Engineer: How does the starting nanobody sit on its target, an HPt domain-containing protein from an Alphaproteobacteria bacterium?

Target: MGYDVDVIDLDMLKQVQTLLKERWPELVDGYLESATTYIDNIKNGLVDGDAHVVSSNAHPLKSSSSGIGIVSVGEIAGAIEDGAKGAIENGADMSHLDDLVLLLDDAFQRAVPRLRATVGECASV

Starting nanobody: QVQLVETGGGLVQAGGSLRLSCAASGRGFSIYVMAWFRQAPGTEREFVALILNFGFAIYADSVKGRFVISRDNDKNMAYLQMNSLKSEDTAIYYCGALRLSSEGNVLPSGKIAYWGQGTQVTVSS

Modelled complex:
């Protein structure tokens, strides 16, 4: 796996933050809640062998993460989505996605404190 | 360049519902943040809701829990479902769009680049 787990596009993140102004904490909270849910559903889908659940949760995680500049989560989620689509289309084995989910979880846990730090004086808790 | 046209406004009794639509023409709808603002006579234009290009939505406190913003990037549409309407929701509602850019910070962040002509919503007692 050639994925870097610690990449955030700070220019894009700042642009979204500037757009949202006082609403930025609401976006951060919503993203973290949704991303946590998507990751949990991906893990459960892999345990169940359900490629449709994996794909349908990896897609919005990829889109939301990339859209605010959380690059590592977005790229790893994209790789997971691609693997699940291969299983749907061709019956491809999904066992390699277990390692990608470990990288996904690592990338997400690294992004959480960096993203919370952008919320200003309230982010340290 | 994007042109925006709002439809769906009208007269509705308090407690009722209305669904506004915003049709976009032009290139690149999927890269814009879409937003709804409203303006009552004698007031400044007030933020109602926005939705990022990947589906995260933010609401003004006055409408949270009653209004739902959504978008359909395939149809170049944004929507505002307004439920439990109150007389204070009476206003001209405007659809707005602004572009995020990952290439730098030269674009005016946080400013709406395009506005529709507006649609009147009137909530009667």

Analyst: It has no reliably predicted placement. All structures and outcomes here are computed, with no experiment behind them. Each step swaps binder residues in the template, the best design so far, and numbering runs sequentially along each chain.

Engineer: With I58->F in CDR2 and I112->L in CDR3, does the binder become less sticky?

Analyst: Yes, less sticky in the prediction. One swap adds an aromatic ring and the other moves a branch point. Neither is kept.

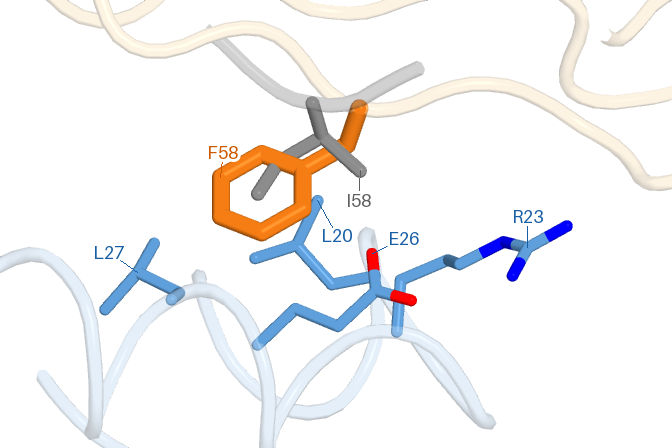
Binder I58->F, old side chain gray and new orange, with target L20, R23, E26 and L27 in blue. These views use one predicted model apiece and draw its polar contacts as dashes; some don't hold up in repeat predictions, and the text doesn't count them.

Engineer: Are F56->V in CDR2 and G110->S in CDR3 bad news for binding?

Analyst: Yes, predicted binding suffers, so the template stands. A ring goes and a flexible glycine gains a side chain, but there are no trustworthy contacts to explain the loss.

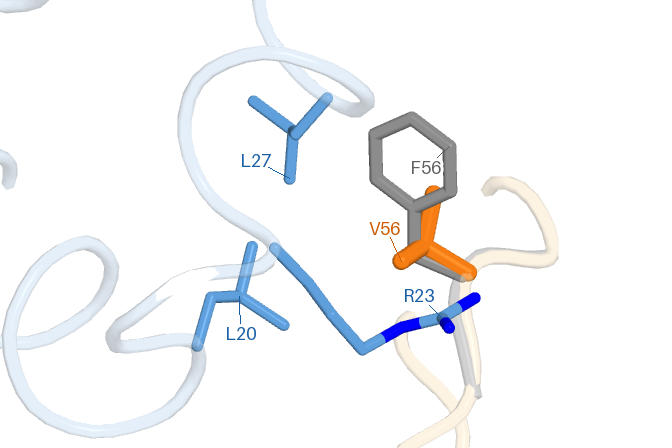
Binder F56->V with target L20, R23 and L27, the old binder overlaid on the new pose.

Engineer: How would F56->N and Y59->Q, both in CDR2, change the interaction?

Analyst: They would be expected to weaken it. Two aromatics become polar amides, the placement stays uncertain, and both swaps are dropped.

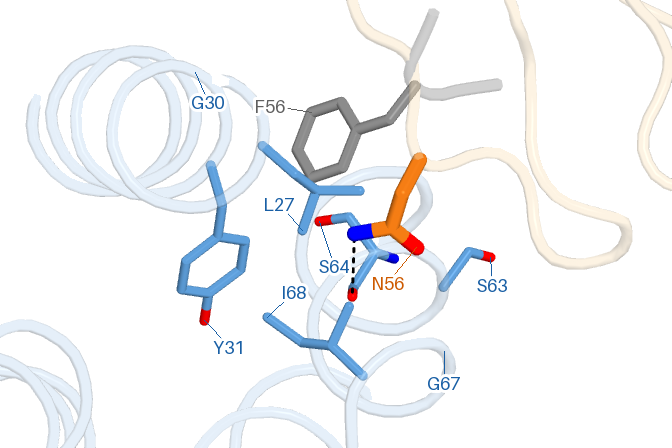
Binder F56->N with target L27, Y31, S64 and I68.

Engineer: With F56->T and, in CDR3, S109->A, does the binder hold on differently?

Analyst: Yes, it is predicted to lose hold. Threonine offers less nonpolar surface than phenylalanine, and alanine lacks serine's hydroxyl. The template stays.

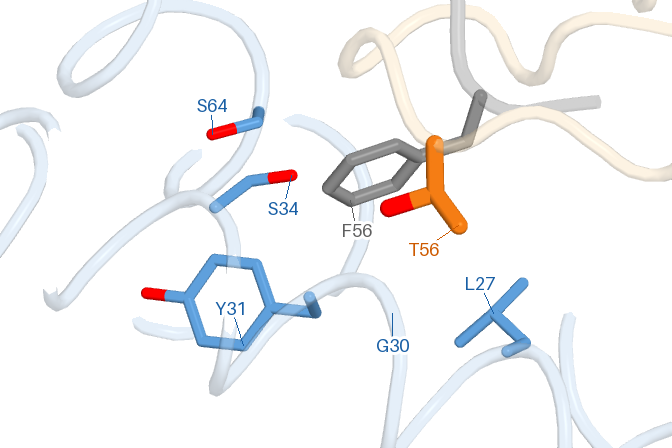
Binder F56->T with target L27, Y31 and S64.

Engineer: Consider F56->W with S102->D in CDR3. Do they raise, lower or preserve binding?

Analyst: They lower predicted binding. A larger ring and an added negative charge yield no dependable pose, and neither carries forward.

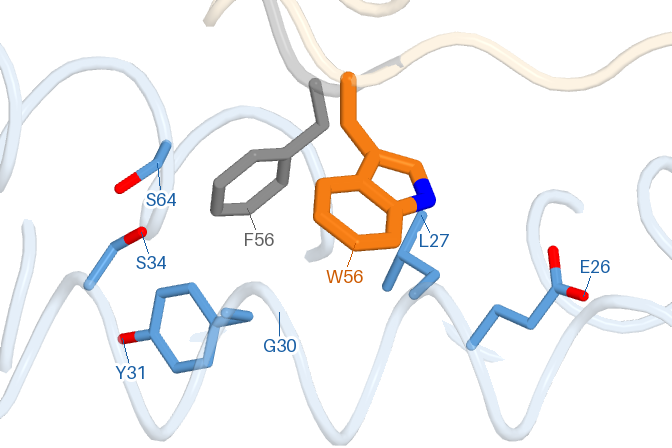
Binder F56->W with target E26, L27 and Y31.

Engineer: Do L52->V and F54->M in CDR2 make it less sticky?

Analyst: Yes, as modelled. Both positions stay hydrophobic, one shorter and one more flexible, yet the template remains ahead.

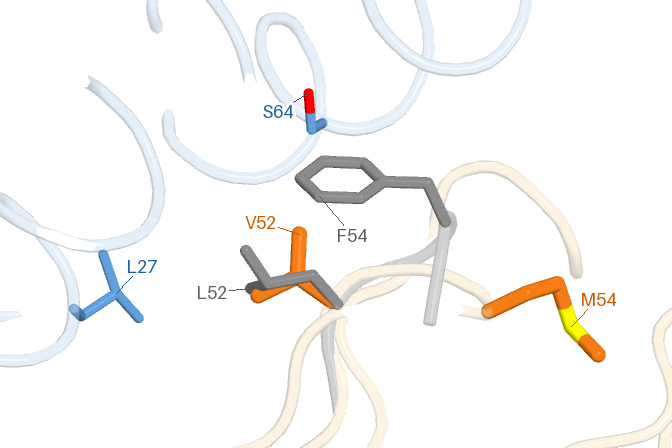
Binder F54->M and L52->V with target L27 and S64, the old binder overlaid on the new pose.

Engineer: Is combining F54->M, F56->Y, I58->V and S101->K bad news?

Analyst: Yes, computed binding suffers. This reshapes three hydrophobic CDR2 residues and adds a positive charge to CDR3, with no way to apportion blame. None is kept.

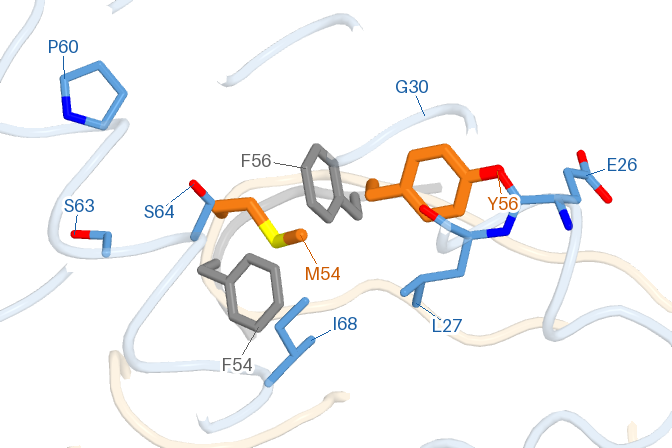
Binder F56->Y and F54->M with target E26, L27, S64 and I68.

Engineer: How would L52->D, F54->T, S102->Y and G110->I change the interaction?

Analyst: They would weaken it, by prediction. CDR2 turns more polar and CDR3 bulkier, still without a clear placement, so the template stands.

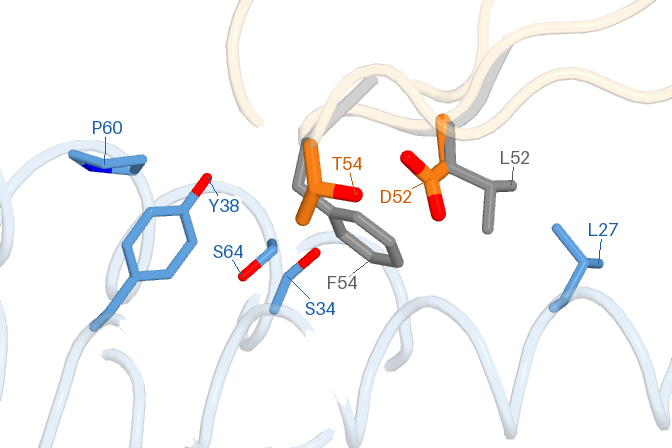
Binder F54->T and L52->D with target L27, Y38 and S64, the old binder overlaid on the new pose.

Engineer: If we swap in F56->Y, I58->F, N105->L and P108->D, does the hold change?

Analyst: Yes, the modelled hold loosens. CDR2 gains a hydroxyl and a ring, CDR3 a hydrophobe and a charge. No firm contacts show why it loses, and all four are discarded.

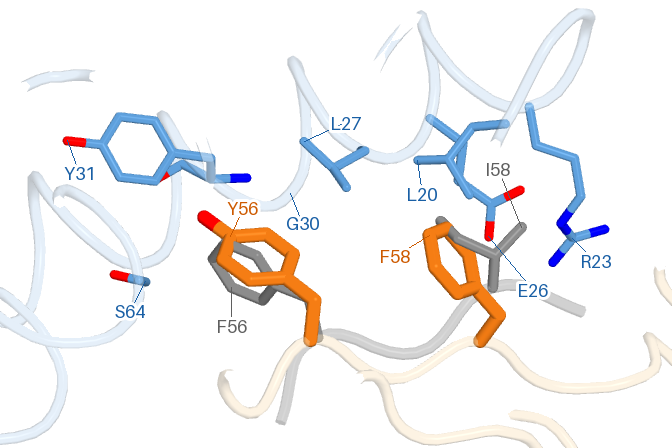
Binder F56->Y and I58->F with target L20, R23, E26 and L27.

Engineer: Consider Y59->P with S101->D. Is binding raised, lowered or preserved?

Analyst: Roughly preserved in the prediction, despite proline's backbone constraint and the new charge. The pose remains unresolved and the template unchanged.

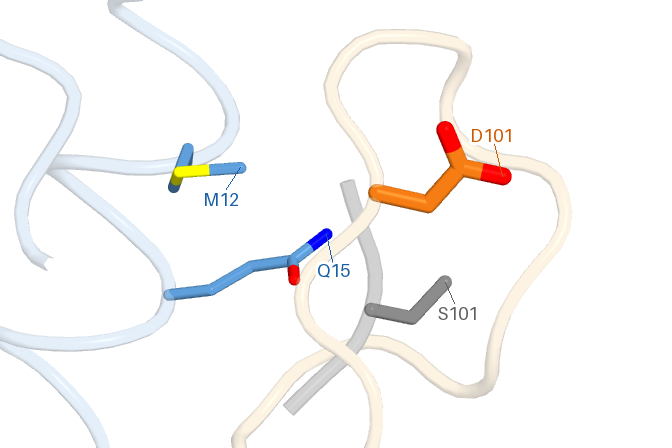
Binder S101->D with target M12 and Q15.

Engineer: With F56->V, I58->F, L100->F and N105->G, does it become less sticky?

Analyst: Yes, it is predicted to be less sticky, and none is kept. CDR2 loses a ring at 56 and gains one at 58, while CDR3 gains a ring and a flexible glycine. Without a settled placement, the cause is unclear.

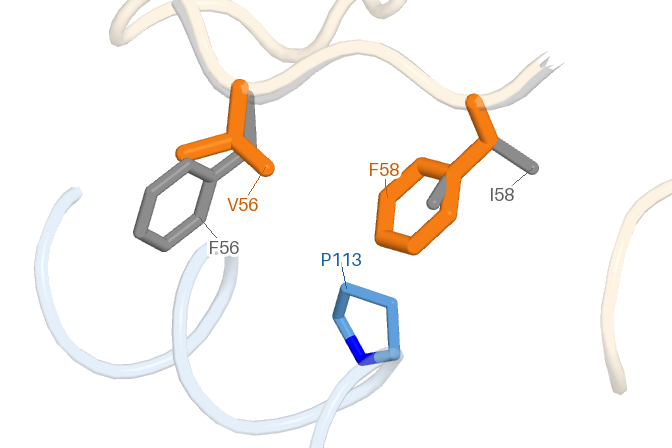
Binder I58->F and F56->V with target P113, the old binder overlaid on the new pose.

Engineer: Are Y59->D and, in CDR3, V106->A bad news for binding?

Analyst: No, good news: predicted binding rises, and this becomes the template. A credible pose appears on a largely helical patch. Binder D59 only grazes target R23, and binder A106 has no consistent contact. An acid near arginine may help, or a smaller side chain may let CDR3 settle, but neither swap is isolated.

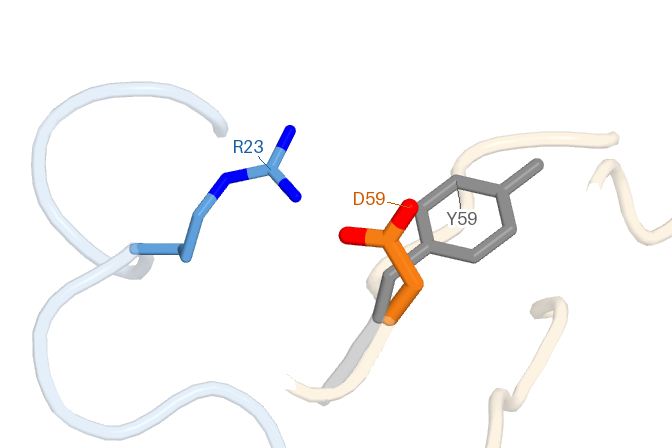
Binder Y59->D with target R23, the old binder overlaid on the new pose.

Engineer: How would I58->L and N105->S change the interaction?

Analyst: They are predicted to leave it about the same, so the template stays. Leucine rests against target L20 and R23 just as isoleucine does, suggesting either aliphatic shape fits. At binder position 105, neither asparagine nor serine steadily engages the target.

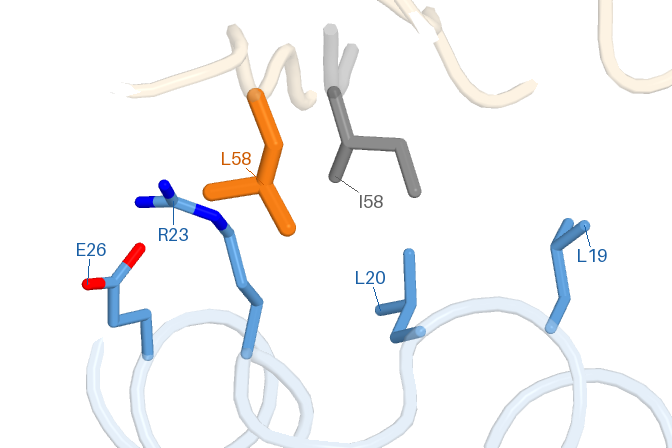
Binder I58->L with target L19, L20, R23 and E26.

Engineer: With L50->I, F54->P, F56->W and S102->N, does it hold on differently?

Analyst: Yes, the modelled hold is far weaker, and none is kept. In the template, binder L50 lies against target L19, binder F54 covers target S64, G67 and I68, and binder F56 meets target L20, E26 and L27. Binder S102 hydrogen-bonds to target D9. The variant has no dependable pose. Small serine and glycine residues leave room on a helix for a flat ring, so losing F54 plausibly hurts, though any of the four swaps could contribute.

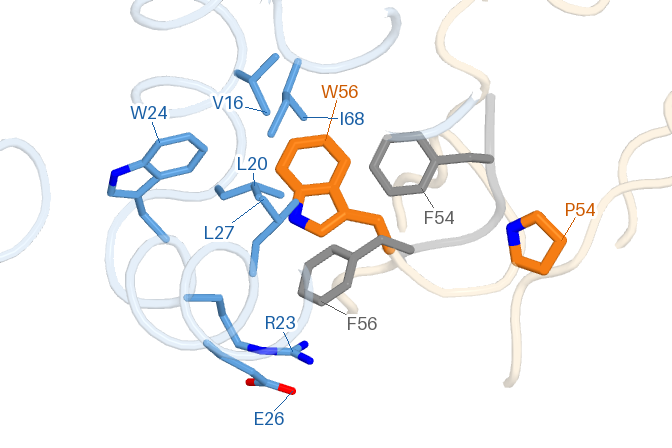
Binder F56->W and F54->P with target L20, E26, L27 and I68, the variant overlaid on the earlier pose.

Engineer: Consider I58->L, L98->S, N105->S and P108->D. Do they raise, lower or preserve binding?

Analyst: They greatly raise predicted binding, and this becomes the template. The pose shifts. Binder residue 58 moves from target L20 and R23 to R23 and E26. Binder residue 105, previously unengaged, now hydrogen-bonds to the backbone of target L19 and leans on K21. Binder S98 gives up leucine's contact with target L19, while position 108 has no lasting contact before or after.

Elsewhere, binder A106 gains packing and a backbone-to-backbone hydrogen bond with target L19, and binder L107 reaches target R23. Binder L50 leaves target L19, and binder S101 loses its backbone hydrogen bond to target Q15. I58->L and N105->S are neutral as a pair, so L98->S, P108->D or both probably let CDR3 rearrange, perhaps in concert with that pair.

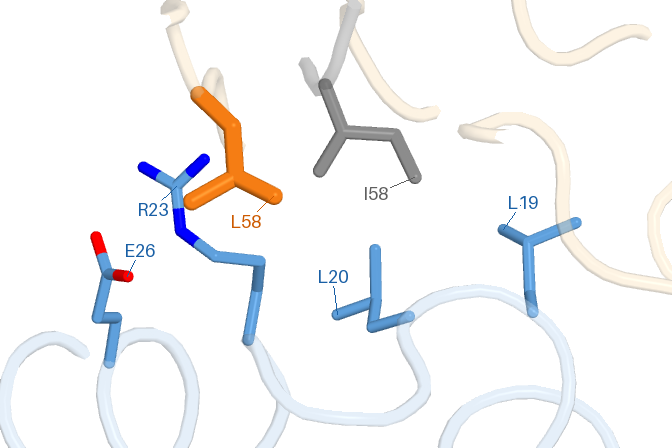
Binder I58->L with target L19, L20, R23 and E26.

Engineer: With D59->Y and S109->A, does it become less sticky?

Analyst: No, about equally sticky as computed, and the template stays. Binder residue 59 hydrogen-bonds to target R23 through its own backbone either way, which may be why its charge is dispensable here. Position 109 makes no stable contact in either form.

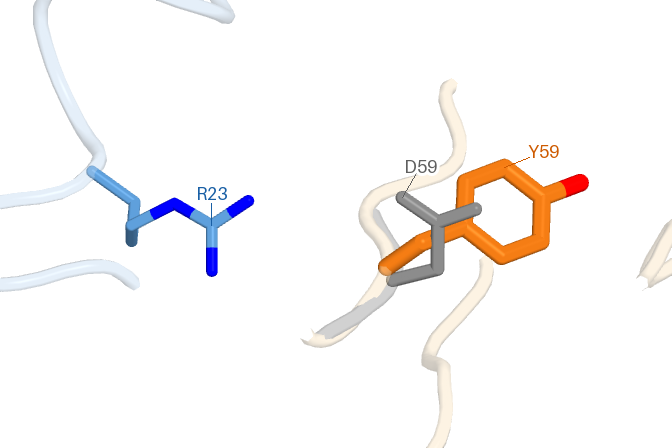
Binder D59->Y with target R23.

Engineer: Are V33->A in CDR1, L58->F, S105->G and L107->A bad news?

Analyst: Yes, predicted binding suffers greatly, so the template stands. All four sit at the interface: V33 on target L19, L58 on target R23 and E26, S105 on target L19 and K21, and L107 on target R23. After the swaps, no reliable pose remains. Trimming three side chains probably removes support, and the ring may crowd its site, but these effects cannot be separated.

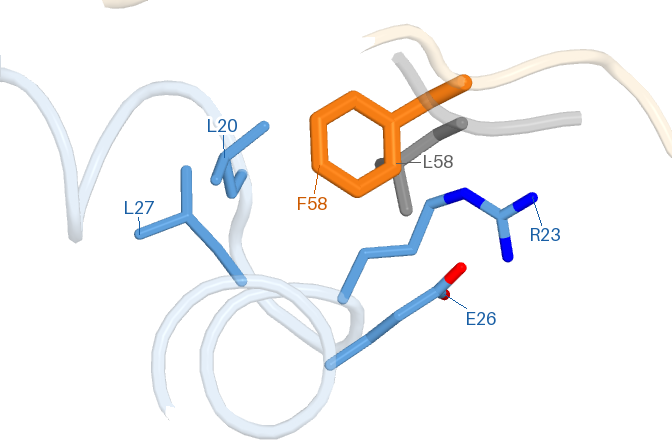
Binder L58->F with target L20, R23, E26 and L27.

Engineer: Which design comes out best?

Analyst: The one carrying I58->L, Y59->D, L98->S, N105->S, V106->A and P108->D: QVQLVETGGGLVQAGGSLRLSCAASGRGFSIYVMAWFRQAPGTEREFVALILNFGFALDADSVKGRFVISRDNDKNMAYLQMNSLKSEDTAIYYCGASRLSSEGSALDSGKIAYWGQGTQVTVSS

Its predicted binding is far better than the start's, with moderate confidence in the interface.

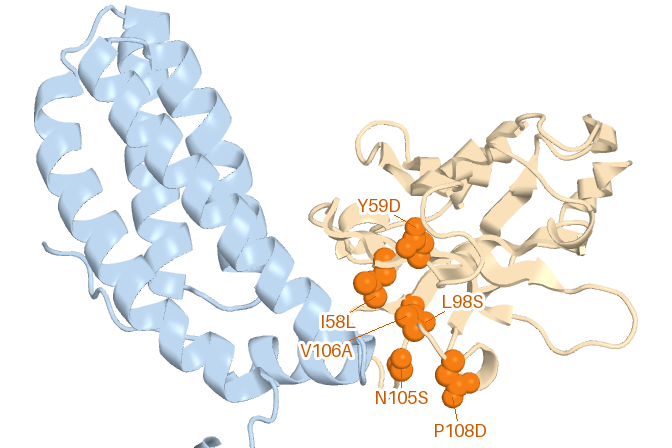
The whole final complex, target pale blue and binder pale orange, with side chains that differ from the start as orange spheres.

Engineer: What does this target want from a binder?

Analyst: The predictions favor aliphatic side chains on its helical hydrophobic patch, with binder V33, L50 and L100 on target L19, L20 and V16 respectively. They favor phenylalanine at binder 54, over target S63, S64, G67 and I68, and at binder 56, against target E26 and L27. Target R23 takes packing from binder L58 and L107, plus a backbone hydrogen bond from position 59, where aspartate or tyrosine serves. Small residues suit binder 105 and 106, where serine and alanine hydrogen-bond to target L19's backbone.

The predictions argue against replacing binder F54 or F56, putting phenylalanine at 58, or trimming several contact residues together, though all that evidence comes from combined swaps. Framework K64 on the binder also lies near target R23, so more positive charge there may be unwelcome, an untested possibility.